An isoleucine stood out on a helix of the target, a hydrophobic side chain in a site otherwise rich in glutamate and glutamine. The target was ribosomal RNA small subunit methyltransferase G from Chloroflexota, or possibly one domain of it, and the binder was a nanobody of 117 residues.

Target sequence: MEDFKIAAGSMGIDLSPGQITQFEIYYQSLGDWNERVNLTSITERAEVFTKHFLDSLSCLIALPKLPKHVVDVGAGAGFPGLALKIAQPHIQLTLVESTGKKVKFLRFMVEELALENMTVLHNRAEEVGRLPAHRGRYDLALARAVAGLPVLAEYMLPLLKKGGLMLAQKGRDPGDEVRAAANALGILGGVHRRTLSVAVPNLKAERHLVLVKKMKETPKQYPRRAGTPAKKPIR

Starting nanobody: QVQLQESGGGLVQPGGSLRLSCAASGSIDWNSPFGWYRQAPGKQREPVAISTKRRYWAYAEPVKGRFTISRDNAQNKVYLQMNSLKPEDTAVYYCWLLIKRDGEDSWGQGTQVTVSS

Computed backbone of the complex, before any changes:
Amino acid sequence: MEDFKIAAGSMGIDLSPGQITQFEIYYQSLGDWNERVNLTSITERAEVFTKHFLDSLSCLIALPKLPKHVVDVGAGAGFPGLALKIAQPHIQLTLVESTGKKVKFLRFMVEELALENMTVLHNRAEEVGRLPAHRGRYDLALARAVAGLPVLAEYMLPLLKKGGLMLAQKGRDPGDEVRAAANALGILGGVHRRTLSVAVPNLKAERHLVLVKKMKETPKQYPRRAGTPAKKPIR
Amino acid sequence: QVQLQESGGGLVQPGGSLRLSCAASGSIDWNSPFGWYRQAPGKQREPVAISTKRRYWAYAEPVKGRFTISRDNAQNKVYLQMNSLKPEDTAVYYCWLLIKRDGEDSWGQGTQVTVSS
């Protein structure tokens, strides 16, 4: 745990003893559940702490203090949203996940970590983007390891307030992908602001953070019905 | 406001046993993570035994099989039974509770455990 605290510190994140314990609970619970539910292919301790926890926390390089209302789209086993909630407990976090077994794991983790101001939605992202309780309500939308930018933007931009941010974690240099997505972003009301190359401690792989700002309301026909964004991305 | 106070520390020979007690005052949500940390001289504070709502787990590797965490809800107390004590267990032991709102820590004052021949 000393190595994890030092590594987070190198990204400007000063984790308390309690927060470090929450990550330990998270790691052990992930391993226990992964025996029955395929939550992740990464099970070795050092790799979980690097490739999941530190990787998730690297979002704070772009946004050192997260805004209050946050949604994580395609939350999976809770990355990046749940890791970020541990680090910055002030946020109100909604996790959107369509797989029932993963939803059960996320709800279990909310209880085990004693997290407040959490919502776990068992839904497809396209469905949530049409719900009045969620559409246009968030300051920040997060996604990791899901889809290409036009599809992510259709999932995420409808959820944002005007002026809100979409943050997508990408591995390889997303320059071409960002350029190719410009029309889709514009249709959905967003504008690309920044792409940051980030160094995750102890990780050799390239990591990038893509930031898109919502400038205009997303047209009400978006998001399209579940499955359509992935099959027919906006061009 | 939750206040935590430890007792039961002291000097013990290697191989001996001690039982630490932590009295909690105020309204406690025992569904929050709680347990025991220790801090040896010149070291950072580290978790020893942590309990959560759905499981008792997270004993540090050096103490597995020797230490046991338990709770008495009626008396609002948490215990750490420490058996087969070793010189390496010498530390100040802290009772700890995670405050559910904002994830803030609540700590006791600490109790010294010294294992020496």

The complexes were modelled, and every binding outcome was a prediction drawn from them rather than a measurement. Residue numbers run sequentially along each chain and follow no antibody convention.

At the start, the isoleucine, I25, lay against binder residues P33, T52 and W57. On one side, K53, R54 and R55 of the binder's CDR2 loop met the target's acidic E111, E112 and D32. On the other, the binder's Y37, I50, W96 and W107 covered target P17, G18 and T21.

## Trial 1: Y56N

The swap Y56N replaced a CDR2 tyrosine that had no lasting contact with the target. Checked computationally, it looked like a large upgrade, and it became the running best. The asparagine made no lasting contact either, although binder D105 gained a hydrogen bond to target S16. An indirect effect on loop shape or seating was possible, but the local contacts did not explain the gain.

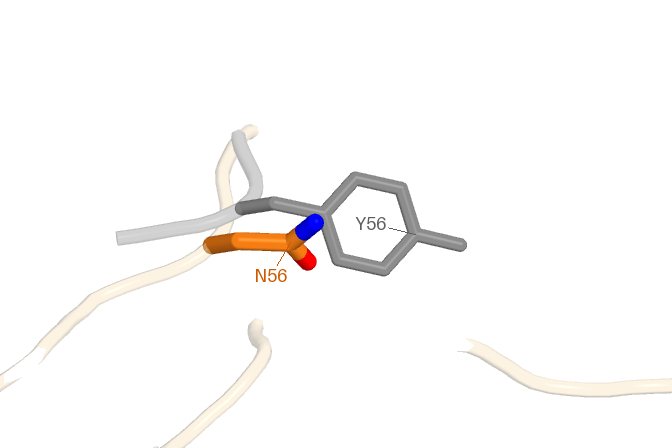
Y56N, with the old side chain gray and the new one orange; target residues, blue in close-ups, lay too far away to be drawn here. These views use one predicted model apiece and draw its polar contacts as dashes; the text goes by what most predictions agree on, which may be fewer bonds.

## Trial 2: D105I

In CDR3, D105I replaced the aspartate that hydrogen-bonded to target S16 and the backbone of G18. With this swap, predicted affinity fell far below that of the running best. Isoleucine rested against target P17 and G18, while binder Y37 lost its hold on P17 and W96 left G18. Aspartate suits the exposed backbone amides at the start of a helix, and hydrocarbon packing was probably a poor substitute.

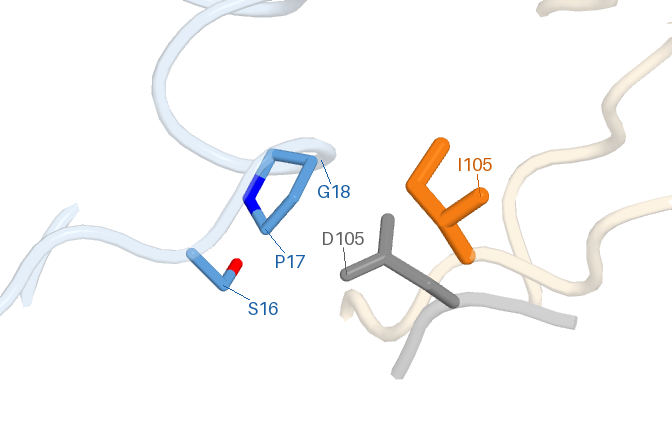
D105I beside target S16, P17 and G18.

## Trial 3: R55G

R55G removed the CDR2 side chain that formed a salt bridge with target D32. Once the binder took on glycine, its engagement was predicted to be severely impaired. The variant could not be placed reliably on the target, so its contacts were unknown. Loss of the charge pair and a more flexible loop were both plausible causes.

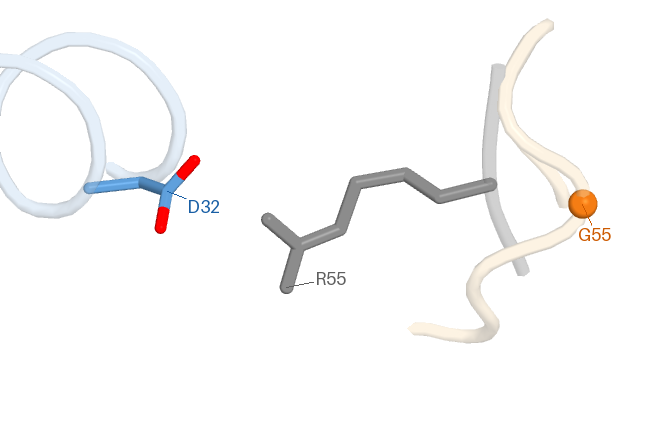
R55G beside target D32.

## Trial 4: T52N

T52N exchanged a CDR2 threonine that lay against target I25 and hydrogen-bonded to E112. The expected effect was much weaker binding than in the running best. Asparagine kept a bond to E112 but lost I25. Binder K53 and R54 lost their salt bridges to target E111, and R54 left F108. New links from R54 to target E112 and from binder W57 to target Q28 apparently did not compensate, suggesting that threonine's compact shape helped seat the loop.

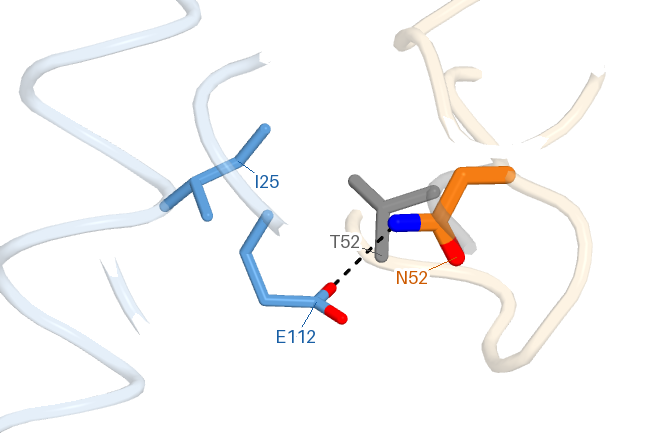
T52N with target I25 and E112.

## Trial 5: S32N

In CDR1, S32N enlarged a serine that only grazed target A114. In the model, the swap looked like a downgrade. Asparagine settled against A114 and binder R101 reached target E116, but the hydrogen bond from binder D105 to target S16 disappeared. Closer packing at one edge may have cost a better interaction at the other.

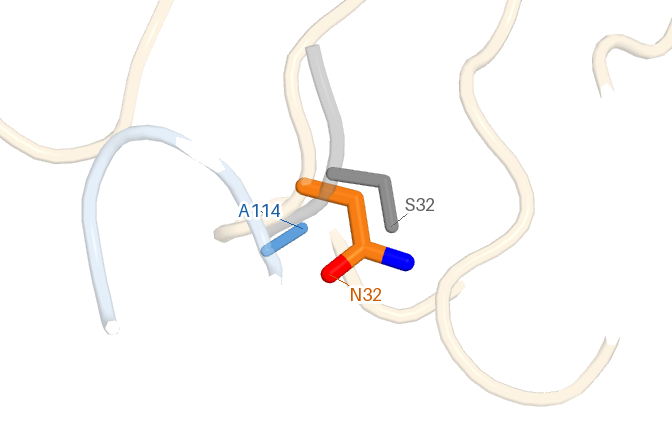
S32N near target A114.

## Trial 6: P33L

P33L replaced the CDR1 proline that rested on target I25. With leucine, the predicted affinity rose, and Y56N+P33L became the running best. Leucine also rested on I25, while binder L98 lost contact with target Q22. A longer, flexible aliphatic side chain may have fitted the hydrophobic patch more closely, although release of proline's backbone constraint could also have contributed.

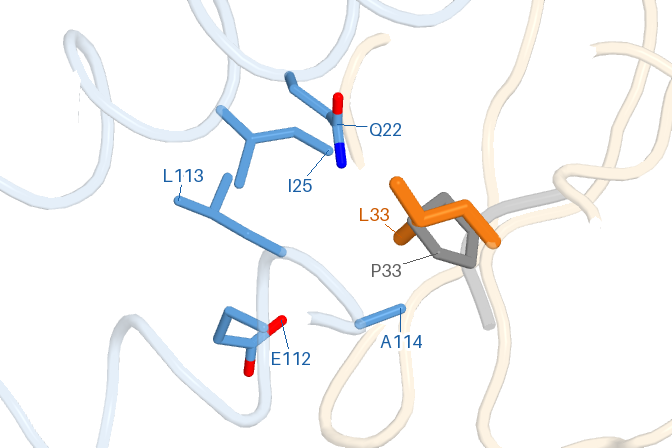
P33L among target Q22, I25, E112, L113 and A114.

## Trial 7: W57A

W57A cut back a CDR2 tryptophan that had covered target E24, I25 and Q28 at the start but had no persistent contact in the running best. With alanine there, the binder's engagement was expected to be impaired. The small side chain made no persistent contact either, so the contacts gave no explanation. The ring may have supported the loop or covered the helix intermittently.

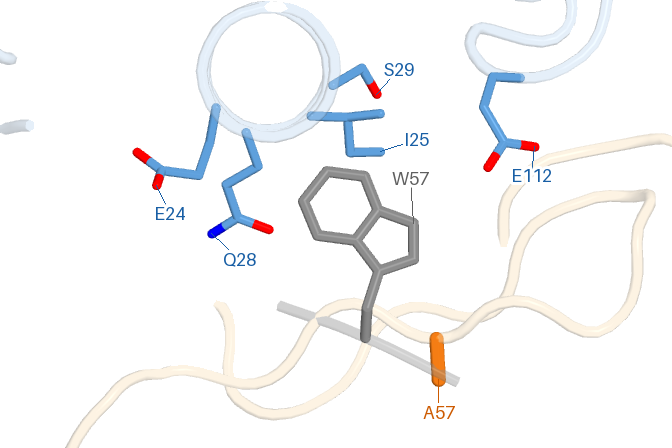
W57A with target E24, I25, Q28, S29 and E112.

## Trial 8: L33F

L33F put an aromatic ring in place of the leucine lying on target I25. The predicted effect was that binding became much weaker. No dependable arrangement of the complex emerged. Since phenylalanine is also hydrophobic, the likelier difficulty was shape: a broad, rigid ring may not have fitted where proline and leucine had.

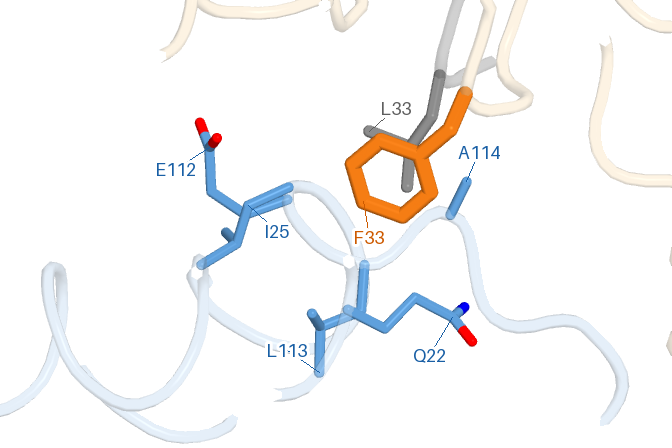
L33F among target Q22, I25, E112, L113 and A114.

## Trial 9: S32F

S32F placed a large hydrophobic group where serine had brushed target A114. By computation, it appeared to be a step down from the running best. Phenylalanine still only brushed A114, although binder L33 now reached that residue and L98 regained target Q22. The ring found little surface to bury itself against. Together with S32N, this suggested that a small residue suited the position.

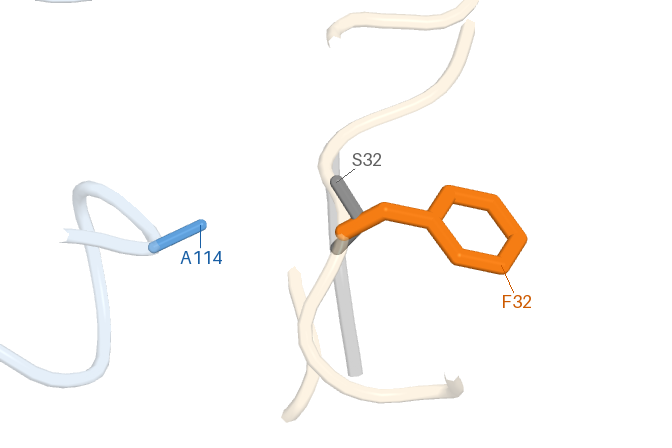
S32F near target A114.

## Trial 10: T52V

T52V replaced the hydroxyl of a threonine that both touched and hydrogen-bonded to target E112 with a methyl group. With valine, modelled affinity fell. The packing against E112 survived but the hydrogen bond did not, and a new salt bridge from binder R55 to E112 did not make up the difference. Valine had kept threonine's shape and asparagine its hydrogen bonding, so the position seemed to need both.

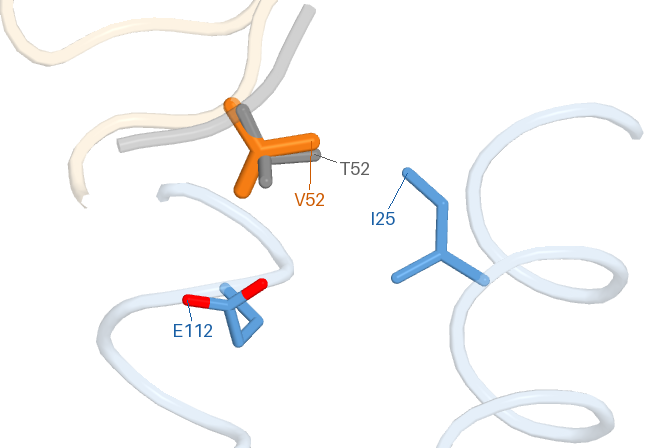
T52V with target I25 and E112.

## Trial 11: R54K

R54K altered the CDR2 arginine that leaned on target F108 and formed a salt bridge with E111. When the binder took on lysine, its engagement was predicted to be roughly preserved, and the swap was not carried forward. Lysine kept the salt bridge and lay along target F108, E111 and E112. One long, positive side chain apparently served about as well as the other.

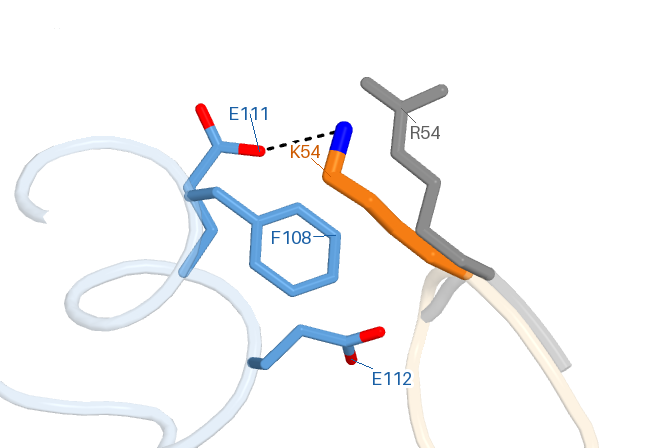
R54K facing target F108, E111 and E112.

## Trial 12: D105T

D105T put a neutral, polar residue in place of the aspartate bonded to target S16 and the G18 backbone. The computed effect was far weaker binding. Threonine held no stable contact with the target, despite its hydroxyl. As with isoleucine, the loss pointed to a need for the carboxylate's charge and reach, though both replacements were also beta-branched and might have strained the loop.

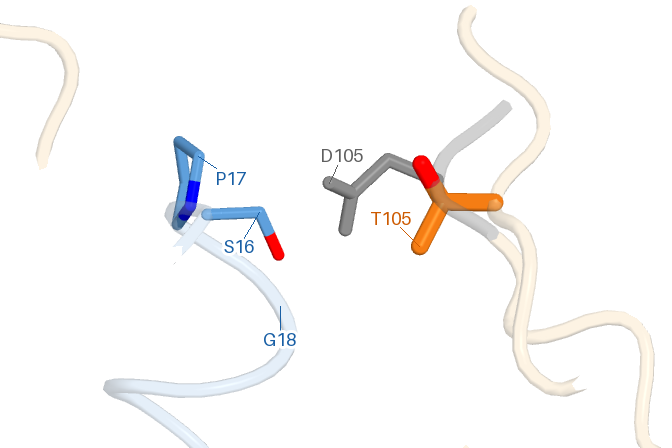
D105T beside target S16, P17 and G18.

## Trial 13: L33Y

L33Y exchanged the leucine against target I25 for tyrosine. Checked in the model, it looked like a large downgrade, and the binder's position on the target was left uncertain. The result echoed phenylalanine. Adding a hydroxyl did not rescue the ring, consistent with a space poorly shaped for aromatic side chains.

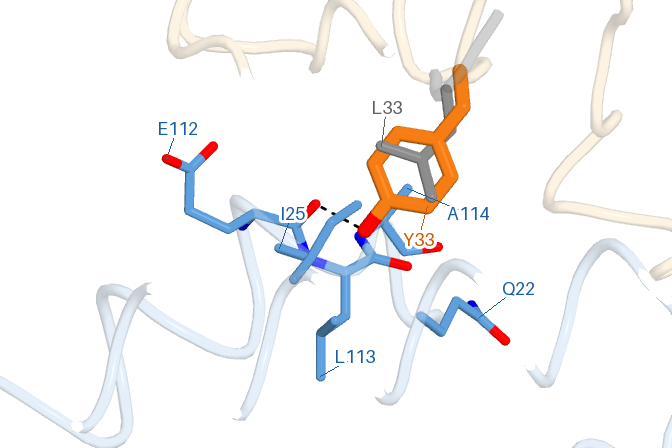
L33Y among target Q22, I25, E112, L113 and A114.

## Trial 14: A58Y

In CDR2, A58Y enlarged an alanine that scarcely reached target Q28. With tyrosine, predicted affinity stayed about where it was, and the running best kept alanine. The ring did lie against Q28. Contact with a polar side chain at the margin probably buried too little hydrophobic surface to matter.

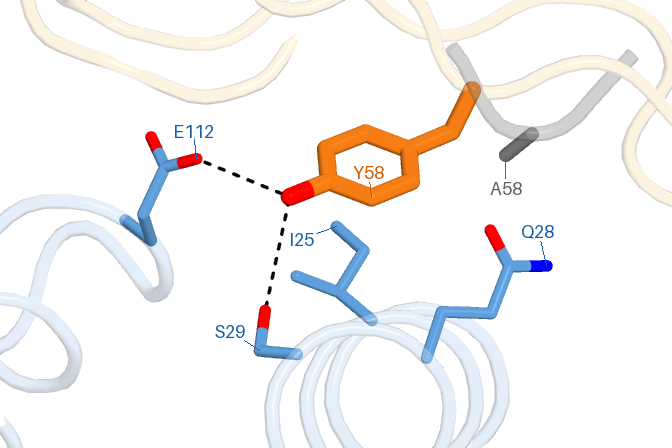
A58Y with target I25, Q28, S29 and E112.

## Trial 15: L33K

L33K introduced a positive charge where leucine met target I25. On taking lysine, the binder was predicted to engage far less well, and no trustworthy placement was found. Although the site was acidic overall, this position faced a hydrophobic patch. The cost of stripping water from a charged amine there was a likely reason.

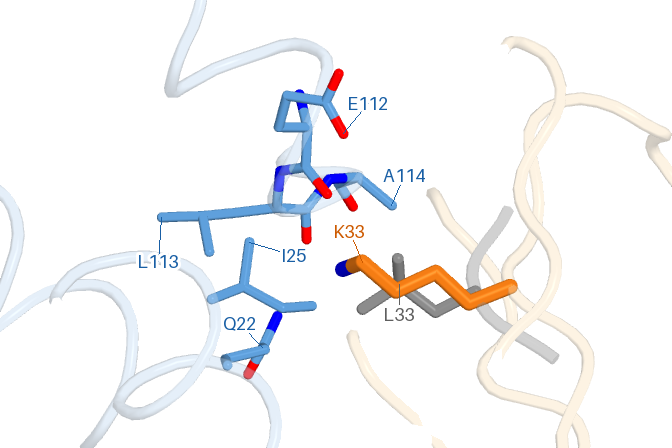
L33K, laid onto the earlier design's pose, with target Q22, I25, E112, L113 and A114.

## Trial 16: R54T

R54T put a short, neutral side chain in place of the arginine that touched target F108 and paired with E111. The predicted effect was stronger binding, and the swap joined the running best. Threonine gave up the salt bridge but kept F108, lay against target E112, and hydrogen-bonded to it through both side-chain and backbone interactions. These close bonds were probably worth more than the exposed charge pair offered by arginine or lysine, and a short side chain had less freedom to lose.

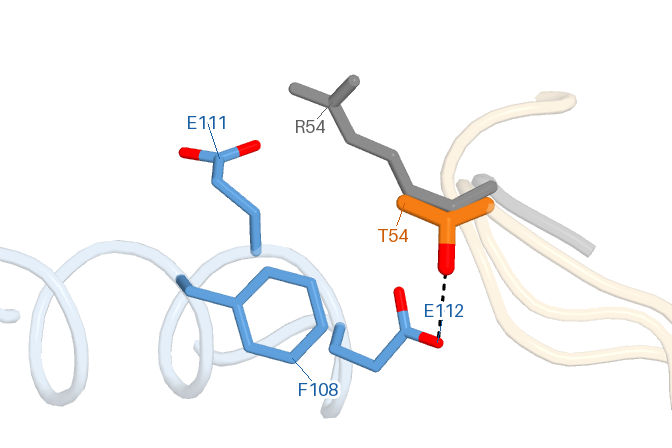
R54T facing target F108, E111 and E112.

## Trial 17: I50T

I50T made the CDR2 residue resting on target T21 smaller and more polar. Computationally, it looked like a downgrade from the running best. Threonine still touched T21, binder W96 joined it there, and L98 reached target Q22, but the backbone hydrogen bond between binder T54 and target E112 was lost. Isoleucine's hydrophobic bulk may have helped hold CDR2 in register.

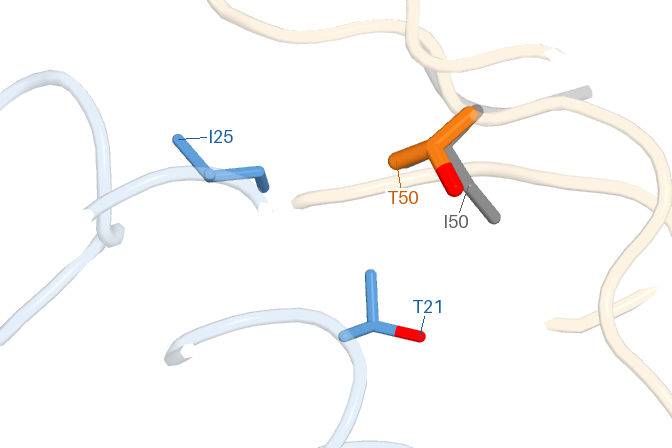
I50T with target T21 and I25.

## The final design and its site

The best design overall was Y56N+P33L+R54T, predicted to bind far better than the starting nanobody, with an interface modelled with confidence.

Final sequence: QVQLQESGGGLVQPGGSLRLSCAASGSIDWNSLFGWYRQAPGKQREPVAISTKTRNWAYAEPVKGRFTISRDNAQNKVYLQMNSLKPEDTAVYYCWLLIKRDGEDSWGQGTQVTVSS

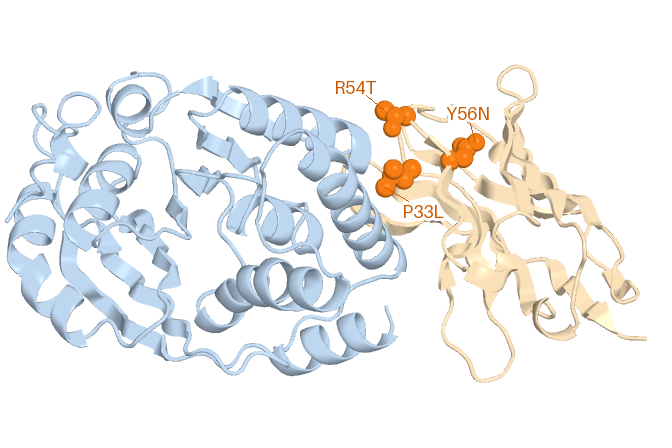
The final complex, with the target pale blue, the binder pale orange, and the side chains changed by Y56N+P33L+R54T as orange spheres.

At the hydrophobic centre, the predictions favored aliphatic side chains of moderate size: leucine at binder position 33 against target I25 and L113, and isoleucine at 50 against T21. Around it they favored well-placed polar groups, namely threonines at 52 and 54 bonded to target E112, arginine at 55 paired with D32, and aspartate at 105 meeting S16 and the G18 backbone. Serine at 32, asparagine at 56 and tryptophan at 57 were preferred for less clear reasons. Binder Y37, W96 and W107 covered the region of target P17 and G18, K53 paired with target E111, and K100 lay on target A114 and E116, though none of these binder residues was varied.

The predictions weighed against aromatic rings or lysine at binder position 33, added bulk at 32, and loss of either the hydroxyl or the branched shape at 52. They also disfavored trimming 50, 55 or 57 and giving up the carboxylate at 105. Acidic as the site was, they did not favor positive charge everywhere: opposite target F108 and E112, they preferred a short side chain able to form hydrogen bonds.